The target is a toxin from Pseudidiomarina.

Target sequence: MLSYKFTSQALADLIEIREYSQSHWGSKQSDTYSQQIETALHLLSEFPDLGRVYSELDNSFRGYSVSSQIIFYRVNKNILVVHGILHQRMLPHRILTDSKENK

Starting nanobody (VHH) binder, numbered sequentially along the chain, as is the target: EVQLVESGGGLVQPGGSLTLSCAASGFTFSDYIMAWYRQAPGKKRELVAGILTNGFTNYADSVKGRFTISRDNAKNSVYLQMNSLRAEDTAVYYCAAILPLEGTGVFDRYWGQGTLVTVSS

A model of the two together, with the target as the first chain:
Amino acid sequence: MLSYKFTSQALADLIEIREYSQSHWGSKQSDTYSQQIETALHLLSEFPDLGRVYSELDNSFRGYSVSSQIIFYRVNKNILVVHGILHQRMLPHRILTDSKENK
Amino acid sequence: EVQLVESGGGLVQPGGSLTLSCAASGFTFSDYIMAWYRQAPGKKRELVAGILTNGFTNYADSVKGRFTISRDNAKNSVYLQMNSLRAEDTAVYYCAAILPLEGTGVFDRYWGQGTLVTVSS
């Protein structure tokens, strides 16, 4: 079972999604969403190949759907690293752009 | 009703082999991830091996090269071939069925009652 981490940007994504959900649907829905993300991450930590390969990013990135969002992640040194959580209608290229800007 | 029935456990000498079986009923078997977990006395339950619906397998590092998971969707069964058994493999082995509900962020996980494997001289 892998450990998992969030990048700073992925943590910001989670916070923004939770704040949006809370303001539009209330704290009960926001808590349900947070539990769904945590549940998905525990499953991905046991079965990291469960997410779809996003070759449009590169072959090391995978995505897993939770509600209207996609968790974008990859495995580095036996750690599952979440790089972003984006709405399913957003273009995922931001994931690559953010990674490259940290050279 | 979801049912998972493990069999094949027993007493075996170090270096020996066992095959565990898990017969499943009450759900559409081919839609589920199937897995084996184990729990030794005083330890947390740990994943041993899993097999996805597309046939991809995953193994704990401690069992790689010694254990092989397989499934037979026609017989609603999952198997664990255990070779080169060691004392540290002594545990209760649990079959698990996992349905990830893609798009919802939840999953169902069901457990069997377990089968004891004892590796002792």
């Amino acid at each position: 079972m892998l450990s998992y981490k969030f990048t700073s940007q992925a943590l910001a994504d989670l916070i923004e999604i939770r704040e949006y959900s809370q303001s539009h649907w209330g704290s009960k829905q926001s808590d349900t969403y947070s539990q769904q993300i945590e549940t998905a991450l525990h499953l991905l930590s046991e079965f990291p190949d469960l997410g779809r390969v996003y070759s449009e990013l590169d072959n090391s990135f995978r995505g897993y759907s939770v509600s209207s969002q996609i968790i974008f992640y990859r495995v580095n040194k036996n750690i599952l690293v979440v790089h972003g959580i984006l709405h399913q209608r957003m273009l995922p290229h931001r994931i690559l752009t953010d990674s490259k800007e940290n050279k | 009703e979801v049912q998972l029935v493990e069999s094949g456990g027993g007493l075996v000498q170090p270096g020996g082999s066992l095959t565990l079986s898990c017969a499943a009923s009450g759900f559409t078997f081919s839609d589920y991830i199937m897995a084996w977990y184990r729990q030794a006395p005083g330890k947390k339950r740990e994943l041993v091996a899993g097999i996805l619906t597309n046939g991809f397998t995953n193994y704990a590092d401690s069992v790689k090269g010694r254990f092989t998971i397989s499934r037979d969707n026609a017989k609603n069964s999952v198997y664990l071939q255990m070779n080169s058994l060691r004392a540290e493999d002594t545990a209760v082995y649990y079959c698990a069925a996992i349905l990830p509900l893609e798009g919802t962020g939840v999953f169902d996980r069901y457990w069997g009652q377990g089968t004891l494997v004892t590796v002792s001289s």

The structures and binding effects below are all computed predictions, presumably sensible estimates, and none has been measured.

## Trial 1: Position 56

In the binder's CDR2, Phe56 rests against target Asp49. What happens when p.Phe56Val trades its ring for a small branched side chain?

Prediction: Computed binding goes up, and this variant becomes the working design. Val56 still meets Asp49, which suggests that a large aromatic ring is unnecessary beside this charged residue.

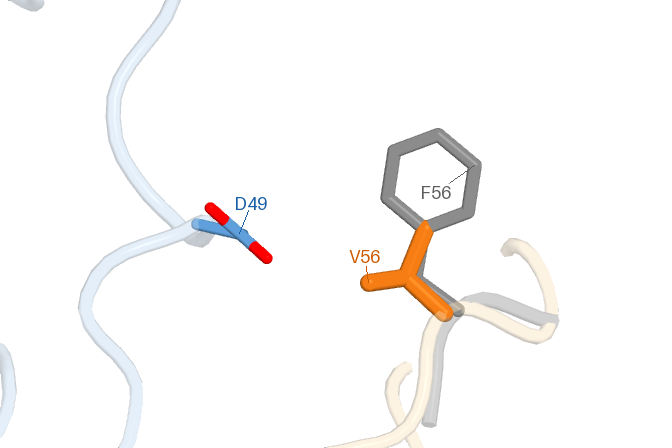
The p.Phe56Val substitution beside target Asp49, with the old side chain in gray, the new one in orange and the target in blue. Dashes in these pictures mark polar contacts in a single prediction; the text counts only contacts that most of the models share.

## Trial 2: Positions 33 and 105

Binder Ile33 in CDR1 lies against target Phe47 and Leu50, while Gly105 in CDR3 skims target Gln36, Thr39, Ala40 and Ser65 through Ser67. How does p.Ile33Arg/p.Gly105Pro fare?

Prediction: The pair is predicted to be strongly deleterious, and the binder cannot be reliably placed. A charge on a hydrophobic patch or a stiffened loop could each be responsible.

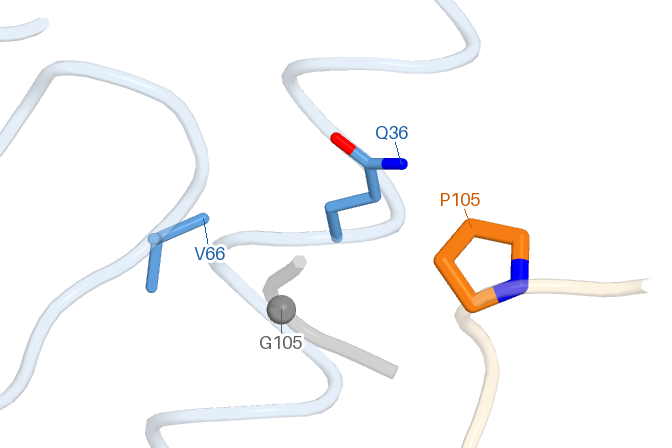
The p.Gly105Pro substitution, overlaid on the earlier pose, with target Gln36 and Val66.

## Trial 3: Position 98

Ile98 in CDR3 contacts target Phe47. Does p.Ile98Leu, which moves a branch without changing size, make a difference?

Prediction: Computed binding goes down. Leu98 only grazes target Leu43 and Phe47, and binder Pro100 loses its contact with target Leu50. Shape seems to matter here as well as hydrophobicity.

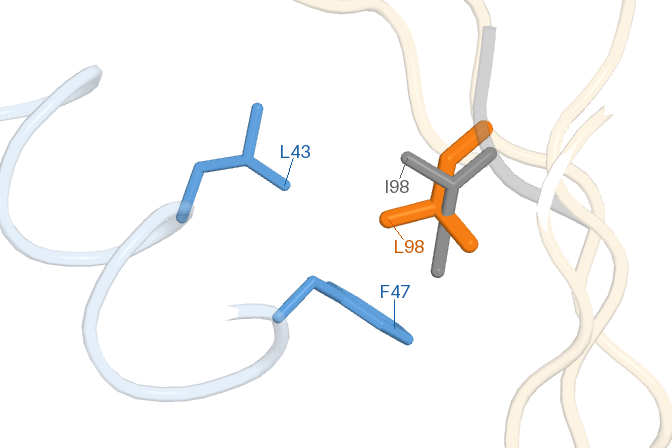
The p.Ile98Leu substitution with target Leu43 and Phe47.

## Trial 4: Position 50

Gly50 in CDR2 sits just within reach of target Phe47. What does the single methyl group added by p.Gly50Ala do?

Prediction: Computed binding drops sharply, and no dependable bound arrangement emerges. The absence of a side chain may be what leaves room for the target's ring.

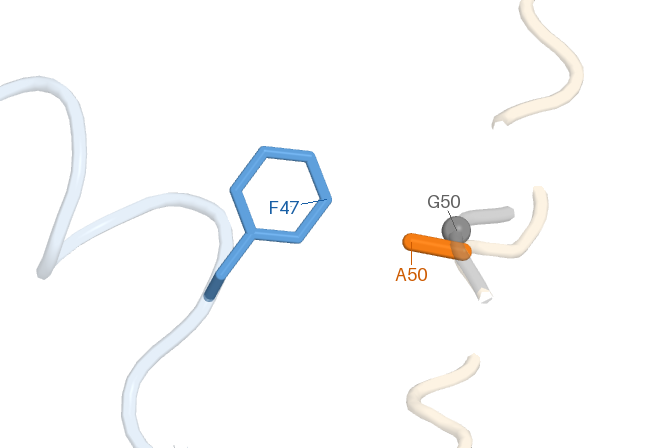
The p.Gly50Ala substitution next to target Phe47.

## Trial 5: Position 50

The same binder glycine, lightly touching target Phe47, now becomes long, flexible and positively charged. How is p.Gly50Arg received?

Prediction: It is predicted to be highly deleterious, leaving the binder's placement uncertain. Since both alanine and arginine fare poorly, lack of space is a simpler explanation than charge.

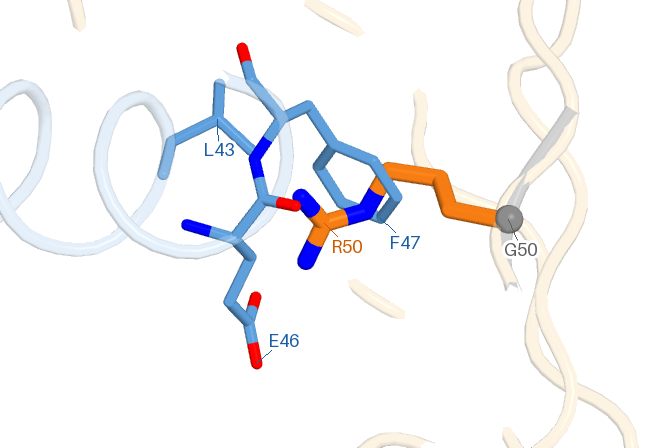
The p.Gly50Arg substitution, overlaid on the earlier pose, with target Leu43, Glu46 and Phe47.

## Trial 6: Positions 58 and 100

Binder Asn58 in CDR2 hydrogen-bonds to the backbone of target Glu46, and Pro100 in CDR3 nestles against target Leu43 and Leu50. What follows from p.Asn58Lys/p.Pro100Val?

Prediction: Computed binding falls, and the complex is too uncertain for new contacts to be read. Lysine may miss the hydrogen bond, or valine may fail to hold the loop as proline does.

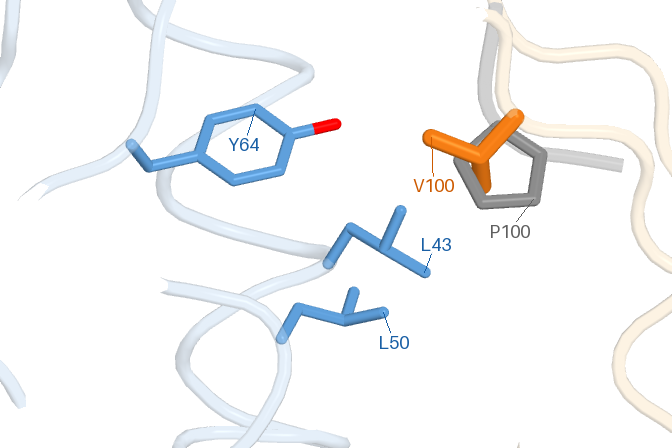
The p.Pro100Val substitution with target Leu43, Leu50 and Tyr64.

## Trial 7: Positions 56 and 58

Binder Val56 touches target Asp49, and binder Asn58 bonds to the backbone of target Glu46. Near these two acidic residues, what should we expect of p.Val56Tyr/p.Asn58Arg?

Prediction: The combination is predicted to be deleterious, with no trustworthy pose. Restoring a ring at 56 may carry a cost, and arginine may be too long to replace asparagine's bond, but the two effects cannot be separated.

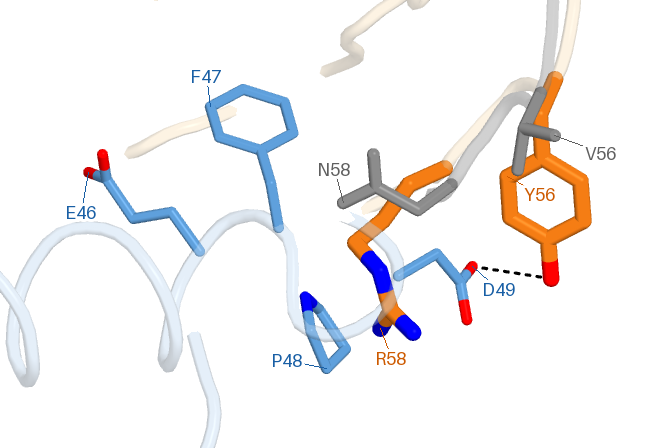
The p.Val56Tyr/p.Asn58Arg substitutions along target Glu46, Phe47, Pro48 and Asp49.

## Trial 8: Positions 33 and 105

Binder Ile33 covers target Phe47 and Leu50, and binder Gly105 passes lightly over the target's helix near Thr39 and its segment around Val66. Which way does p.Ile33Lys/p.Gly105Tyr move the design?

Prediction: Computed binding goes down steeply, and the binder finds no convincing position. As in trial 2, a charge replaces a hydrophobic contact while a glycine gains bulk, and either might be enough.

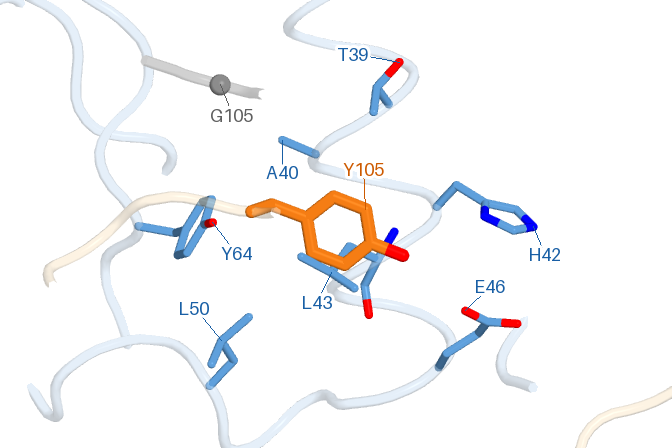
The p.Gly105Tyr substitution, overlaid on the earlier pose, with target residues including Thr39, Ala40, Leu43 and Tyr64.

## Trial 9: Positions 33 and 103

Binder Ile33 reaches both Phe47 and Leu50 of the target, while Gly103 in CDR3 shares a backbone-to-backbone hydrogen bond with target Ser67. What comes of p.Ile33Val/p.Gly103Leu?

Prediction: This pair is predicted to be deleterious. Val33 keeps Phe47 but loses Leu50, and Leu103 has no consistent contact with the target. Either loss could explain the decline.

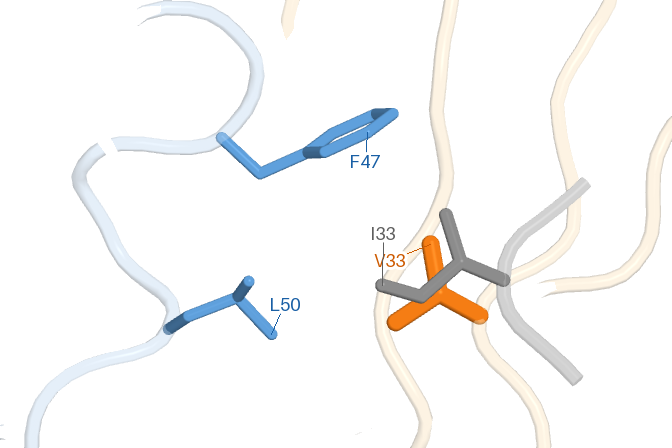
The p.Ile33Val substitution with target Phe47 and Leu50.

## Trial 10: Position 52

Leu52 in CDR2 lies across target Phe47, Asp49 and Leu50. With one acidic and two hydrophobic neighbors, how does p.Leu52Arg do?

Prediction: Computed binding falls a long way, and the docking becomes unreliable. Any attraction to Asp49 apparently fails to make up for leucine's fit against the nonpolar pair.

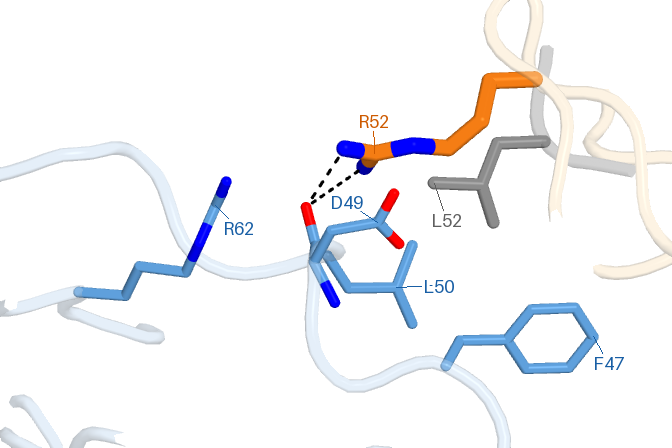
The p.Leu52Arg substitution with target Phe47, Asp49, Leu50 and Arg62.

## Trial 11: Position 106

Val106 in CDR3 makes no lasting contact with the target. Does removing its side chain with p.Val106Gly matter?

Prediction: The substitution is predicted to be strongly beneficial, and it joins Val56 in the working design. Gly106 only brushes target Thr39. Elsewhere, the backbone of binder Gly103 gains a further hydrogen bond to target Ser67, while that of binder Thr104 loses its bond to target Gln36. This exchange hardly explains so large a gain; perhaps glycine lets the loop settle with less strain.

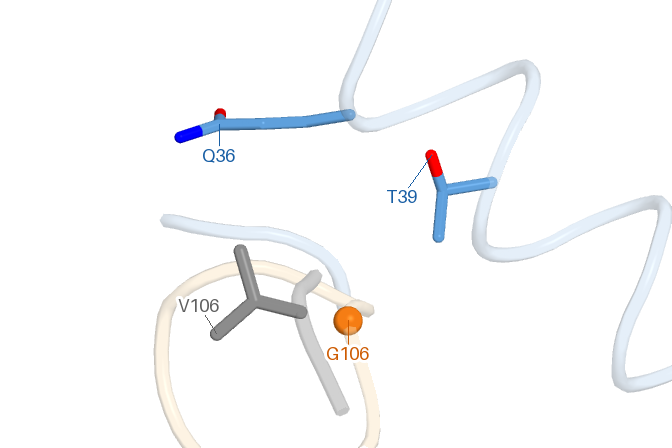
The p.Val106Gly substitution with target Gln36 and Thr39.

## Trial 12: Position 98

Binder Ile98 leans on target Phe47. What is the effect of shortening it by one carbon with p.Ile98Val?

Prediction: Computed binding is about unchanged, and the working design keeps isoleucine. Val98 still reaches Phe47. Valine and isoleucine both branch at the beta carbon, whereas leucine branches farther out, which may account for the contrast with trial 3.

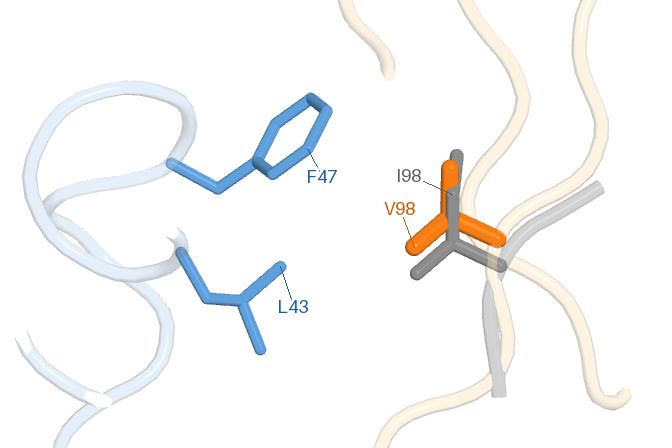
The p.Ile98Val substitution with target Leu43 and Phe47.

## Trial 13: Positions 52 and 102

Binder Leu52 contacts target Phe47, Asp49 and Leu50, whereas Glu102 in CDR3 has no regular partner on the target. Where does p.Leu52Asn/p.Glu102Asp lead?

Prediction: Computed binding goes down markedly, without a credible pose to inspect. Polar asparagine probably suits the hydrophobic patch poorly, though the shorter acid at 102 may also contribute.

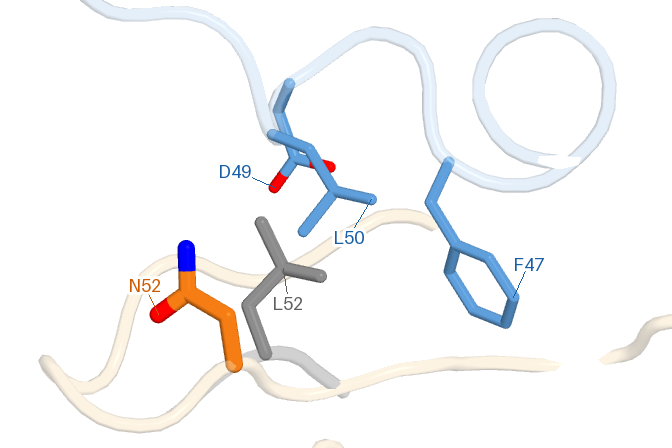
The p.Leu52Asn substitution with target Phe47, Asp49 and Leu50.

## Trial 14: Positions 103 and 107

The backbone of binder Gly103 hydrogen-bonds with target Ser67, and Phe107, also in CDR3, presses against Thr39 and Leu43 on the target's helix. What does p.Gly103Ala/p.Phe107Asp bring?

Prediction: Computed binding rises, and both substitutions enter the working design. Ala103 only skims target Gln36 and Ser67, Asp107 just grazes Leu43, and binder Tyr37 loses its packing against target Glu46. However, binder Glu102 now lies against target Ser65 and pairs backbone to backbone with Ser67, while binder Gly105 forms a similar hydrogen bond with target Ala40. CDR3 seems to reseat itself, although neither substitution can be credited alone.

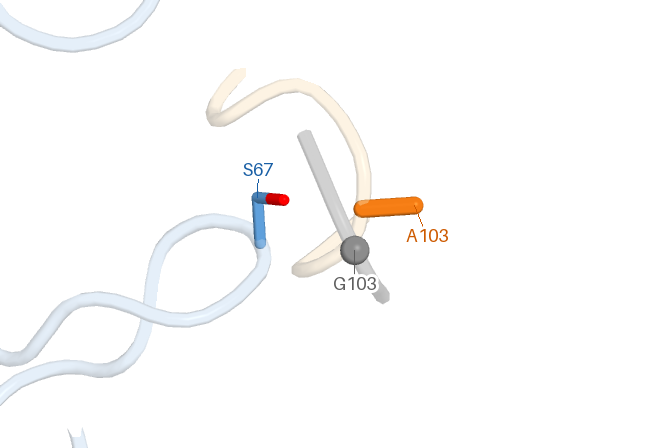
The p.Gly103Ala substitution beside target Ser67.

## Trial 15: Positions 50 and 52

Binder Gly50 borders target Phe47, and binder Leu52 spans target Phe47, Asp49 and Leu50. What if one grows while the other shrinks, as in p.Gly50Ala/p.Leu52Gly?

Prediction: The exchange is predicted to be severely deleterious, and the binding geometry is unresolved. Ala50 is already costly alone in trial 4, and removing leucine's side chain offers no rescue, probably just giving up more contact.

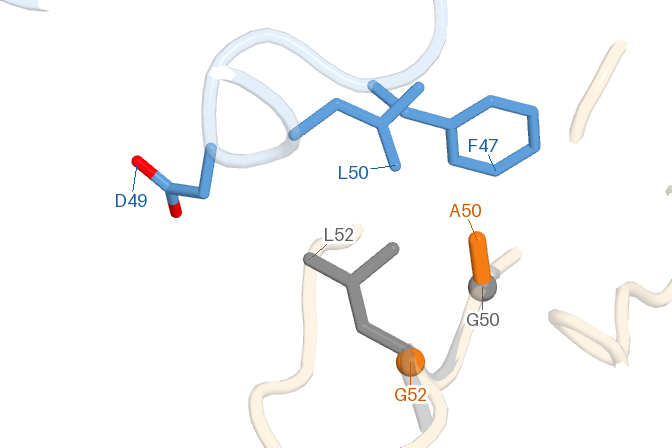
The p.Gly50Ala/p.Leu52Gly substitutions, overlaid on the earlier pose, with target Phe47, Asp49 and Leu50.

## Trial 16: Position 102

Binder Glu102 rests on target Ser65 and shares a backbone hydrogen bond with target Ser67. How does p.Glu102Asp, with the same charge and one less methylene, compare?

Prediction: Computed binding goes down substantially. Asp102 has no stable hold on the target, binder Pro100 leaves target Leu43 and Leu50, and binder Gly105 loses its bond to target Ala40. Glutamate's length may help seat the whole loop.

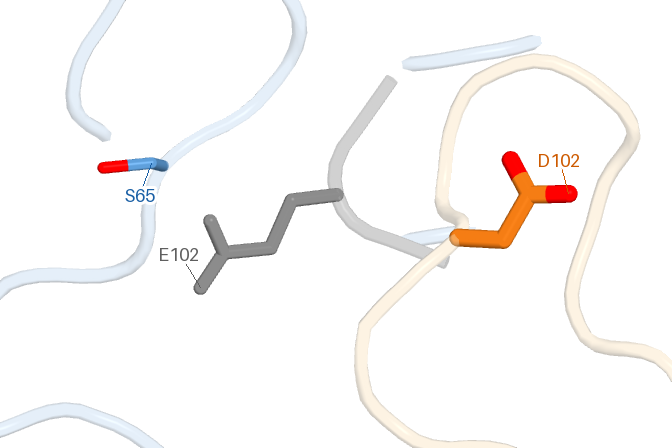
The p.Glu102Asp substitution beside target Ser65.

## Trial 17: Position 103

Binder Ala103 makes glancing contact with target Gln36 and Ser67. What does a hydroxyl group, added by p.Ala103Ser, do among these polar neighbors?

Prediction: It is predicted to be neutral, so alanine stays. Ser103 touches the same residues just as lightly, and its hydroxyl appears to find no useful partner.

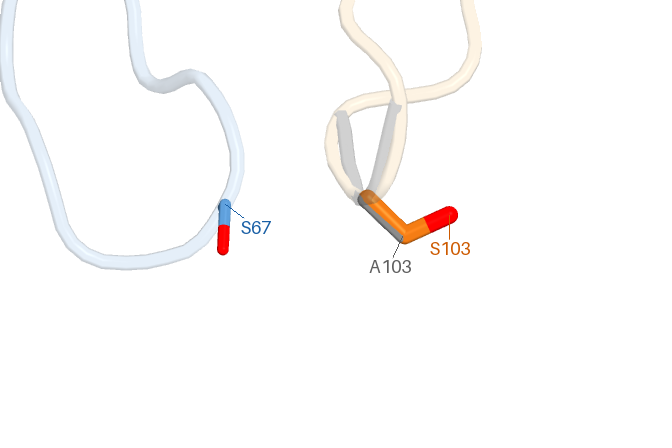
The p.Ala103Ser substitution beside target Ser67.

## Trial 18: Position 52

Binder Leu52 sits against target Phe47, Asp49 and Leu50. What happens when p.Leu52Tyr offers them both a ring and a hydroxyl?

Prediction: Computed binding drops greatly. Tyr52 keeps Phe47 and Asp49 and hydrogen-bonds to the Asp49 backbone, and binder Tyr37 regains its packing against target Glu46, but position 52 no longer meets Leu50. Leucine's nonpolar fit seems to be worth more than the added bond.

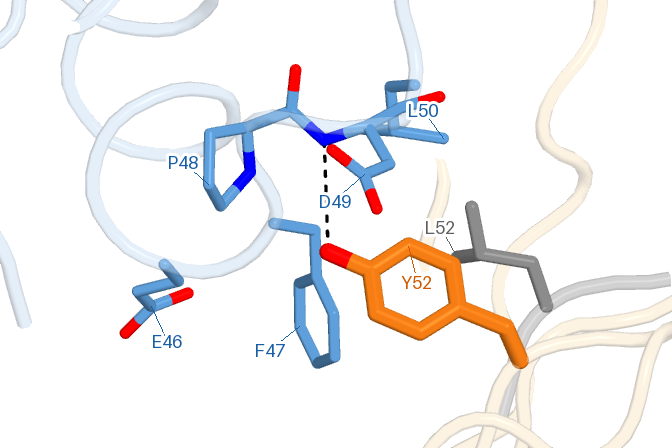
The p.Leu52Tyr substitution with target Glu46 through Leu50.

## Trial 19: Position 106

Binder Gly106 lies at the fringe of target Thr39 and Leu43. How does the design respond to an aromatic side chain here, with p.Gly106Tyr?

Prediction: The change is predicted to be strongly deleterious. Tyr106 finds no consistent target partner. Binder Ala103 gains contact with target Thr39 and Ala40, and the backbone of binder Pro100 bonds to target Tyr64. Yet Pro100 loses Leu43, and binder Glu102 loses target Ser65 and Ser67. As with valine, a side chain here may push the loop into a less favorable shape.

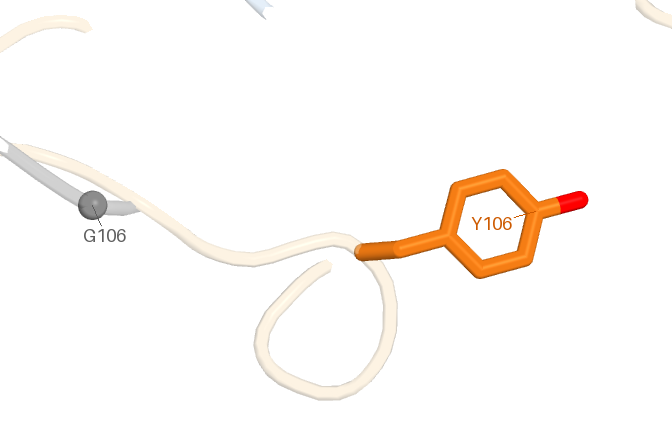
The p.Gly106Tyr substitution, with the old binder overlaid on the new pose and no target residue near enough to draw.

## What the predictions favor

The best design overall carries p.Phe56Val/p.Gly103Ala/p.Val106Gly/p.Phe107Asp. Its computed binding is far above that of the start, and its interface is predicted with moderate confidence.

Final sequence: EVQLVESGGGLVQPGGSLTLSCAASGFTFSDYIMAWYRQAPGKKRELVAGILTNGVTNYADSVKGRFTISRDNAKNSVYLQMNSLRAEDTAVYYCAAILPLEATGGDDRYWGQGTLVTVSS

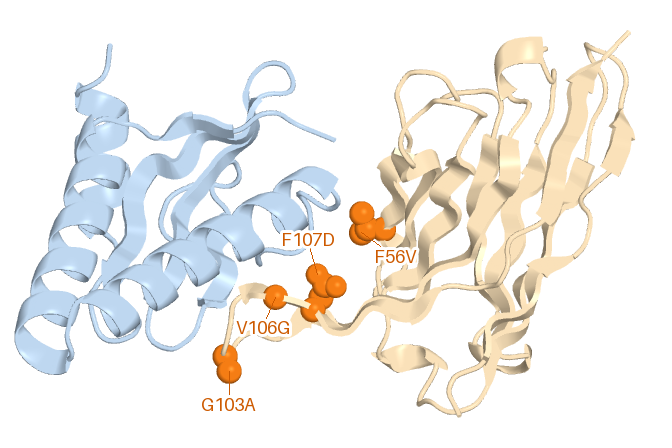
The whole final complex, with the target in pale blue, the binder in pale orange and the side chains that differ from the start as orange spheres.

The predictions favor a close nonpolar fit around target Leu43, Phe47 and Leu50, supplied by binder Ile33, Ala35, Leu47, Leu52, Ile98 and Pro100. Among the binder residues tried, they prefer glycine at 50, leucine at 52, valine at 56 and a beta-branched isoleucine or valine at 98. Target Glu46 serves as a polar anchor, with a hydrogen bond from binder Tyr37, another to its backbone from binder Asn58, and a salt bridge with binder Arg109.

In CDR3, the favored arrangement has Glu102 against target Ser65 and Ser67, the Gly105 backbone bonded to target Ala40, and glycine at 106. Alanine or serine suits 103, and Asp107 is supported only in company with the change there.

The predictions argue against side chains at binder positions 50 and 106, charged, polar or aromatic replacements for Leu52, leucine at 98 and a shorter acid at 102. Positive charges at 33 or 58 and bulk at 105 also look unfavorable, though that evidence comes only from paired substitutions.